The site on the Skp-like protein of Pseudomonas aeruginosa posed a mixed chemical problem. Its helices displayed leucine, methionine and aromatic side chains among lysines and carboxylates, so a nanobody had to cover nonpolar surface without leaving nearby charges short of water or partners.

Target sequence: EMKIAVLNYQMALLESDAAKQYAVDAEKKFGPQLNKLKNLERDAKALQDKLVSNGSKMSQGDREKAELDFKQKARDFQFQSKELNESKAAADRDMLKKLKPKLDQAVEETIKKGGYDMVIERGAVVDVKPQYDITRQVIERMNQLR

Starting nanobody: EVQLVESGGGLVQPGRSLTLSCAASGFVNIFYRYGWYRQAPGKQRELVAAILGGNTYYIDSVRGRFTISRDNAKNSIYLQMNSLRPEDTALYYCARSSRIGLRDEDVPYWGQGTQVTVSS

Here is the predicted structure of the unmutated complex.
């Protein structure tokens, strides 16, 4: 009789200790740029608020300077935000590529140990009883690999 | 530290729909688990829906009516709530967790939430 299991491949990858550690490391790596963006956004909002609330009370020179400053900060924010998003997306993709061979090894070893004849991707299955799902076993094996 | 701010709550009649939004001060991406939780008066806070990568989870009482989604570009998480019932009345929170989200102990911070009231 055929022994069949179901595996959520992406879940096994993302729930691994390595993926979780990457998430922590990525916050540290990209944190300074994100903080710079937050400060830029805050400064731009402050200039906008000043212009809205006090613009008529400002000298023409001060108002013009504030308007130019605001426009520059808004432009810088949009550009830097796009760069950061692109850099983060690239780093995420690179990490997924690094994790794939390790996950594939964990899957292979789990299949061998359990004597499974066929493993079906969870997304291809309408429903399955939990005892047929080996996702947690694969995660556990992936975390044991060096 | 990532802050998540909930919005979109309100008073609605039963059977109507509401979309909750969750704006993050940090990254929203596939490597983090996000959840919507709710707390009715006098009850414990409970997970309602969660998302990790492309995988979603819902408690039985909302399955088929609520949809969680993630927009990485907008650093936002959403909860589309359809066919609302009086039992859905609660203060709704979004949060980030590193674990499968039936336990609120893995959530480092809770915001103020957004109130959803479903009544005639």
């Amino acid at each position: 009789e055929m022994k069949i299991a179901v595996l959520n491949y992406q879940m096994a990858l993302l729930e691994s200790d390595a993926a979780k550690q990457y998430a922590v490391d990525a916050e540290k790596k990209f944190g300074p740029q994100l903080n710079k963006l937050k400060n830029l956004e805050r400064d731009a909002k402050a200039l906008q608020d000043k212009l809205v609330s006090n613009g008529s009370k400002m000298s023409q020179g001060d108002r013009e300077k504030a308007e130019l400053d605001f426009k520059q900060k808004a432009r810088d924010f949009q550009f830097q935000s796009k760069e950061l998003n692109e850099s983060k997306a690239a780093a995420d993709r690179d990490m997924l590529k690094k994790l794939k061979p390790k996950l594939d090894q964990a899957v292979e070893e789990t299949i061998k140990k359990g004597g499974y004849d066929m493993v079906i991707e969870r997304g291809a299955v309408v429903d399955v009883k939990p005892q047929y799902d080996i996702t947690r076993q694969v995660i556990e094996r992936m975390n044991q690999l060096r | 530290e990532v802050q998540l701010v909930e919005s979109g709550g309100g008073l609605v009649q039963p059977g109507r729909s509401l979309t909750l939004s969750c704006a993050a001060s940090g990254f929203v991406n596939i490597f983090y688990r996000y959840g919507w939780y709710r707390q009715a008066p006098g009850k414990q806070r409970e997970l309602v829906a969660a998302i990790l990568g492309g995988n979603t989870y819902y408690i039985d009482s909302v399955r088929g009516r609520f949809t969680i989604s993630r927009d990485n570009a907008k650093n936002s998480i959403y909860l589309q709530m359809n066919s609302l019932r009086p039992e859905d009345t609660a203060l709704y929170y979004c949060a980030r967790s590193s674990r499968i989200g039936l336990r609120d102990e893995d959530v480092p911070y809770w915001g103020q939430g957004t109130q959803v009231t479903v009544s005639s």

All structures and binding changes described here were computational predictions, not experimental observations. Numbering is sequential along each chain and follows no antibody scheme.

## Mutant 1: G54D

From what the model said, G54D likely enhanced binding. In CDR2, Gly54 had offered only a backbone hydrogen bond to target Gln10. Aspartate kept that bond and also packed against the glutamine, which plausibly explained the gain. Framework Asn75 picked up a hydrogen bond to target Lys88 too. This became the parent sequence.

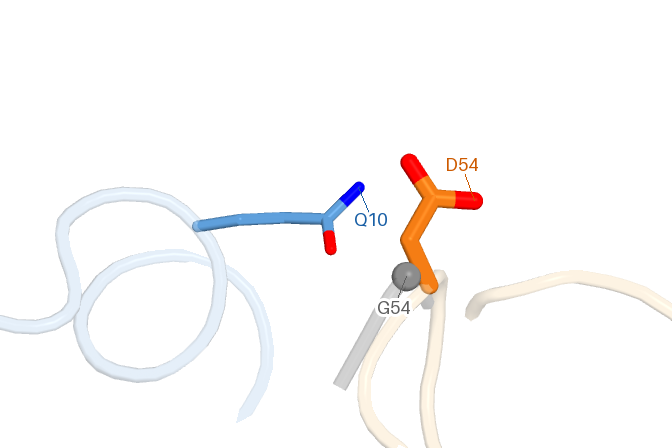
G54D beside target Gln10, with the old residue in gray, the new side chain in orange and the target in blue. In every panel, a dashed line is a polar contact in that particular model; the text goes by what most predictions agree on, which may be fewer bonds.

## Mutant 2: S97G, I100G, V107F

Together, S97G, I100G and V107F seemed to enhance predicted affinity. Of these CDR3 positions, 97 and 107 had no lasting target contact before or after, while 100 went from grazing target Glu15 to grazing Lys20. The bond from binder Asn75 to target Lys88 disappeared. These contacts did not explain the gain. All three mutations were carried forward.

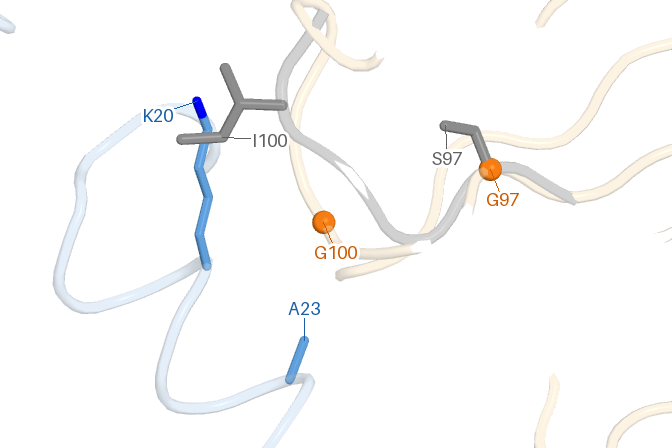
I100G and S97G with target Lys20 and Ala23, the old binder superposed on the new pose.

## Mutant 3: N29S, R99G

In modelled binding, the N29S/R99G variant was greatly improved. In CDR1, Asn29 had brushed target Lys88 and Asp92, and serine brushed only Asp92. CDR3 position 99 held no steady contact either way. Binder Phe31 gained packing against target Met95, while binder Tyr32 lost a hydrogen bond to target Glu27. Smaller side chains may have let the loops settle better, though neither mutation could be credited alone. Both entered the parent sequence.

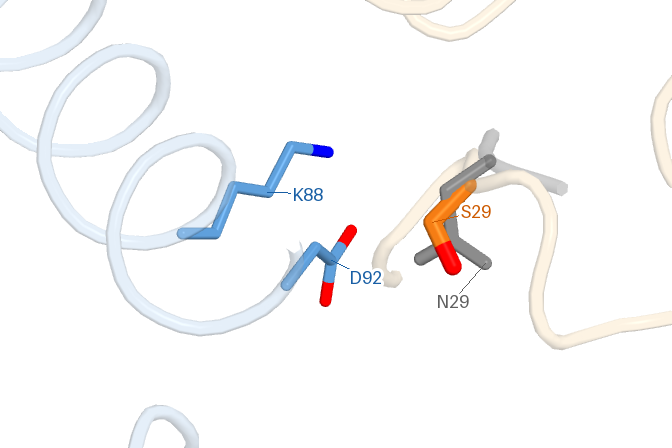
N29S with target Lys88 and Asp92.

## Mutant 4: L52R, G101Y

With L52R and G101Y in this binder, predicted binding went down. CDR2 Leu52 had rested on target Leu14. Arginine packed against Met11 and Leu14, bonded to the Leu14 backbone and formed a salt bridge with Glu15. In CDR3, Gly101 had skimmed target Glu15, whereas tyrosine reached Met11, Arg136 and Ile139.

However, the pose shifted, and binder Ile30, Phe31 and Asn55 lost their packing with target Leu96, Met95 and Met11, respectively. The new contacts apparently did not repay those losses, and the parent sequence was retained.

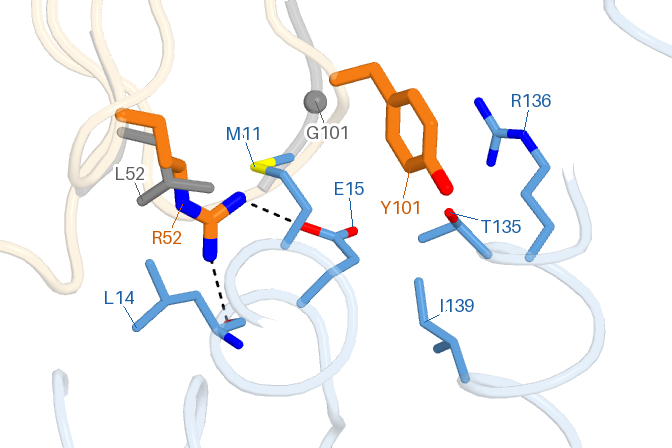
L52R and G101Y with target Met11, Leu14, Glu15, Thr135, Arg136 and Ile139.

## Mutant 5: Y32P

According to the model, Y32P likely diminished binding severely. CDR1 Tyr32 had lain against target Ala23 and hydrogen-bonded to its backbone. With proline, the nanobody adopted a different pose in which this residue only grazed target Gln10. Proline lacks the aromatic ring and hydroxyl and restricts the backbone, so it may also have distorted the loop. It was not kept.

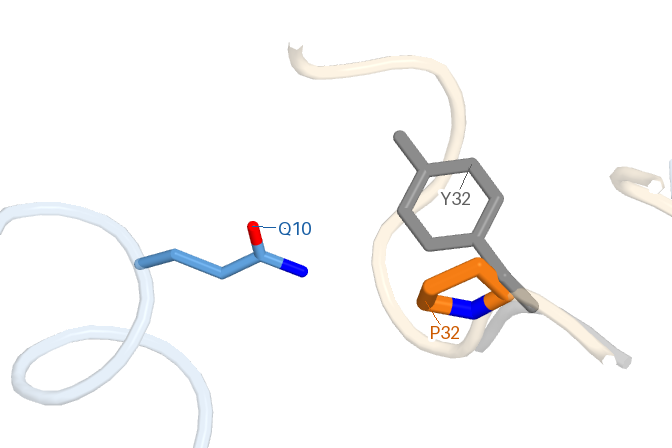
Y32P with target Gln10, the old binder superposed on the new pose.

## Mutant 6: Y32F, S98N

Y32F with S98N seemed to diminish computed affinity. Binder Phe32 still covered target Ala23 but no longer bonded to its backbone. In CDR3, position 98 exchanged a glancing contact with target Ala23 for equally light ones with Val24 and Glu27. The missing hydroxyl was a plausible cause, although the two mutations were not separated. The parent sequence stood.

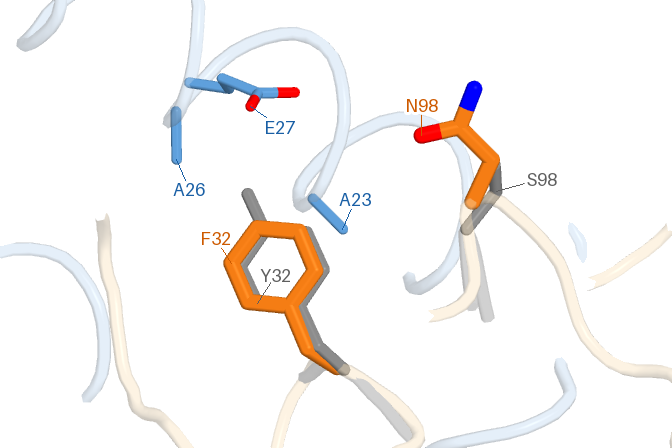
Y32F and S98N with target Ala23, Ala26 and Glu27.

## Mutant 7: Y32R

In predicted binding, the Y32R variant was impaired. Arginine preserved the packing against target Ala23 and made a salt bridge with Glu27, but gave up tyrosine's bond to the Ala23 backbone. Binder Ser25 and Phe31 gained contacts, while binder Ile30 came away from target Leu14 and Leu96. A salt bridge carries a desolvation cost, and this one probably could not offset the losses. Tyrosine stayed.

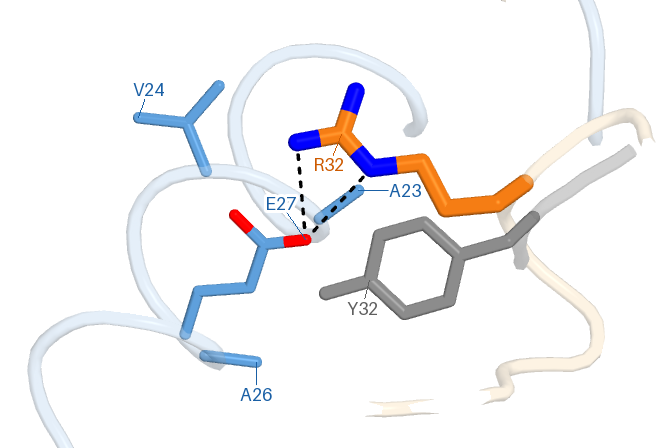
Y32R with target Ala23, Val24, Ala26 and Glu27.

## Mutant 8: Y32F, S98N, P108D

When Y32F, S98N and P108D were combined, modelled binding stayed about level. Binder Phe32 again lacked the hydrogen bond but lay against target Ala23 and Glu27. Binder Asn98 now packed against target Lys20 and bonded to its backbone. Framework Ala24 and Ser25 gained backbone bonds to target Lys38, while binder Phe27 and Ile30 lost nonpolar contacts.

Comparison with mutant 6 suggested that P108D compensated indirectly, since neither residue at this CDR3 position steadily touched the target. None of the three was adopted.

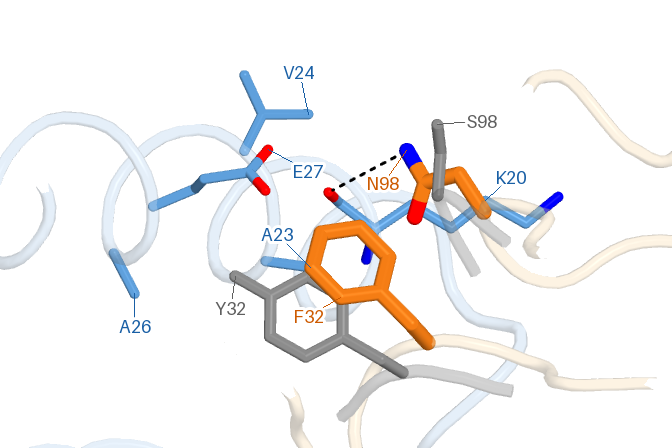
Y32F and S98N with target Lys20, Ala23, Val24, Ala26 and Glu27.

## Mutant 9: L52V

The model indicated that L52V likely diminished binding. Valine kept leucine's contact with target Leu14 and added Met11, and binder Tyr57 and Tyr109 gained packing too. Yet binder Phe27 lost target Phe30, and binder Ile30 lost target Leu96. Accommodating the shorter, beta-branched side chain may have compromised the fit of CDR1. Leucine remained.

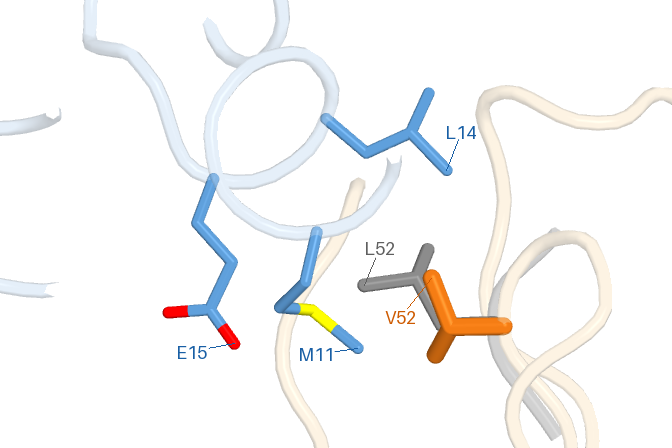
L52V with target Met11, Leu14 and Glu15.

## Mutant 10: N55T

N55T seemed to leave predicted affinity intact. CDR2 Asn55 had hydrogen-bonded to target Asn8 and Gln10 while leaning on Met11. Threonine kept all but the Gln10 bond, and new contacts appeared elsewhere with target Lys38 and Lys88. That bond therefore looked dispensable or replaceable. The parent sequence kept asparagine.

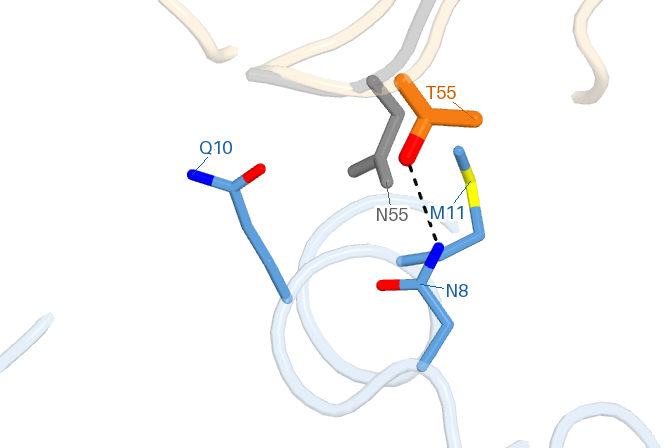
N55T with target Asn8, Gln10 and Met11.

## Mutant 11: S29H

In computed binding, the S29H variant was badly impaired. Where serine had just brushed target Asp92, histidine pressed against it. Binder Ile30 lost target Leu14, although hydrogen bonds formed elsewhere with target Lys38 and Glu27. The ring probably crowded CDR1, consistent with the earlier gain when serine replaced asparagine alongside R99G. Serine was retained.

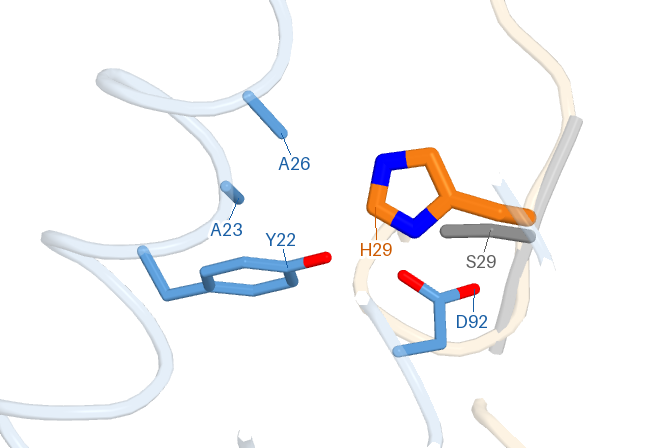
S29H with target Tyr22, Ala23, Ala26 and Asp92.

## Mutant 12: G97S

With G97S restoring the starting residue, predicted binding stayed put. Neither glycine nor serine engaged the target steadily, and added packing elsewhere against target Met11 and Lys38 brought no clear benefit. Glycine thus appeared unnecessary in this background, though it remained in the parent sequence.

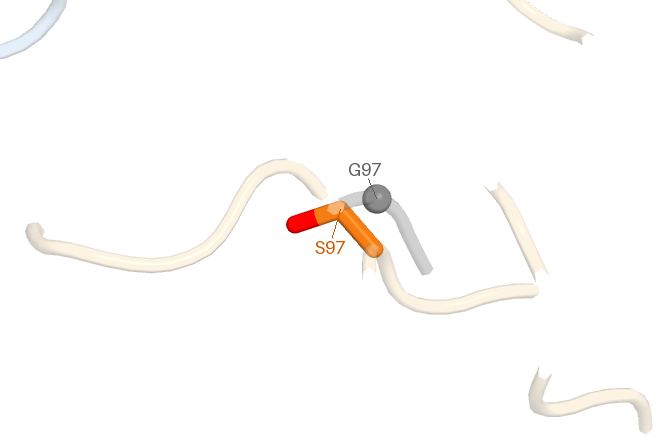
G97S, with no target residue near enough to be drawn.

## Mutant 13: Y32S, N55H, G100E

By the model's account, Y32S, N55H and G100E together likely diminished binding sharply. Binder Ser32 lost both of tyrosine's interactions with target Ala23 and merely skimmed Glu27. Binder His55 kept target Asn8 and Met11 but not Gln10. Binder Glu100 formed a salt bridge with target Lys20, yet sat near the like charge of Asp17. Binder Ile30 also left target Leu14. Losing tyrosine was a reasonable suspect, but the effects could not be separated. All three were discarded.

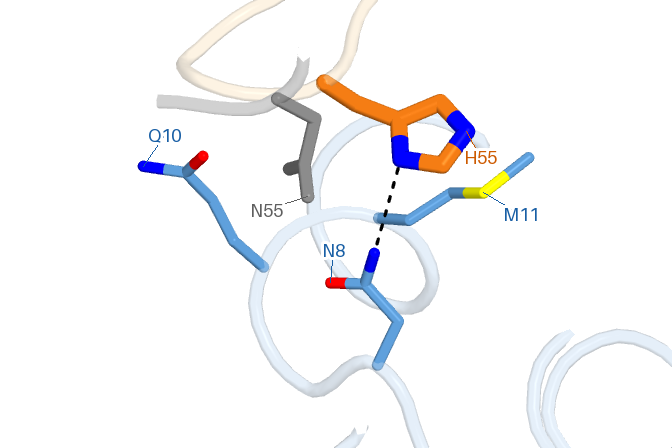
N55H with target Asn8, Gln10 and Met11.

## Mutant 14: F27W, L52Y

F27W with L52Y seemed to leave modelled affinity much as it was. In CDR1, tryptophan preserved phenylalanine's contacts with target Phe30, Leu84 and Lys88 and added Glu27. Binder Tyr52 spread from target Leu14 onto Met11 and Glu15 and bonded to the Leu14 backbone. Both sites apparently had room for larger aromatics, without net benefit from the pair. The parent sequence was unchanged.

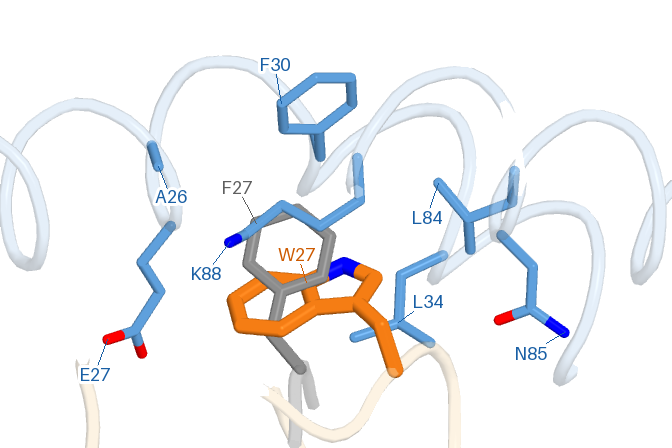
F27W with target Ala26, Glu27, Phe30, Leu34, Leu84, Asn85 and Lys88.

## Mutant 15: F27Q, N55Q

For predicted binding, the F27Q/N55Q variant was far poorer. Binder Gln27 abandoned target Phe30 and Leu84, lying against Lys88 and Ala89 and bonding to the Ala89 backbone. Binder Gln55 kept target Met11 but lost both hydrogen bonds, and binder Leu52 lost target Leu14. Losing an aromatic anchor and a polar one together probably accounted for the drop, in unknown proportions. Neither mutation was kept.

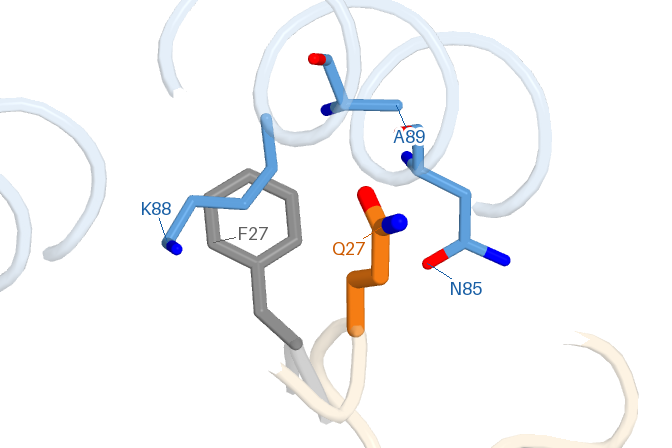
F27Q with target Asn85, Lys88 and Ala89, the old binder superposed on the new pose.

## The resulting design

Mutant 3 was the best overall, with much better predicted binding than the start and a confidently modelled interface. It carried N29S, G54D, S97G, R99G, I100G and V107F.

Final sequence: EVQLVESGGGLVQPGRSLTLSCAASGFVSIFYRYGWYRQAPGKQRELVAAILGDNTYYIDSVRGRFTISRDNAKNSIYLQMNSLRPEDTALYYCARGSGGGLRDEDFPYWGQGTQVTVSS

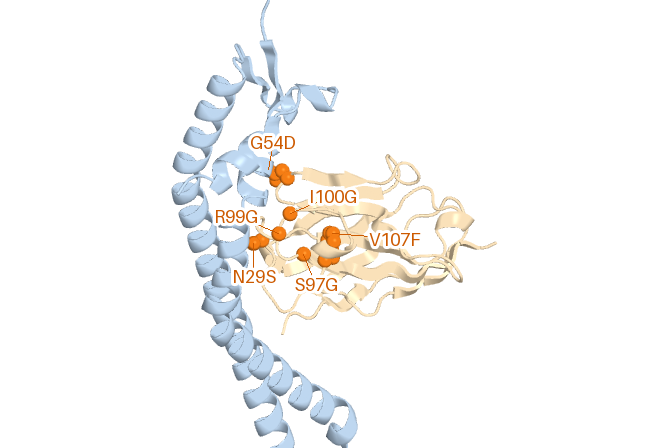
The final complex, with the target pale blue, the binder pale orange and side chains differing from the start as orange spheres.

The predictions favored a hydrophobic CDR1 as the core of the interface. An aromatic at binder position 27 covered target Phe30, Leu84 and Lys88. Binder Ile30 bridged target Leu14 and Leu96, and binder Phe31 sat among those two and target Ala19, Tyr22, Asp92 and Met95. The favored neighbors were a small serine at 29 and tyrosine at 32, which both covered target Ala23 and bonded to it.

In CDR2, the model favored leucine at 52 against target Leu14 (tyrosine was tolerated alongside F27W), aspartate at 54 against target Gln10, and asparagine or threonine at 55 to bond with target Asn8. CDR3 contributed mainly the salt bridge from Arg96 to target Glu27.

The changes to avoid, on these predictions, were bulk at binder position 29, proline or arginine at 32, valine at 52 and probably a polar residue at 27. Extra salt bridges did not rescue any mutant in which CDR1 lost hydrophobic packing.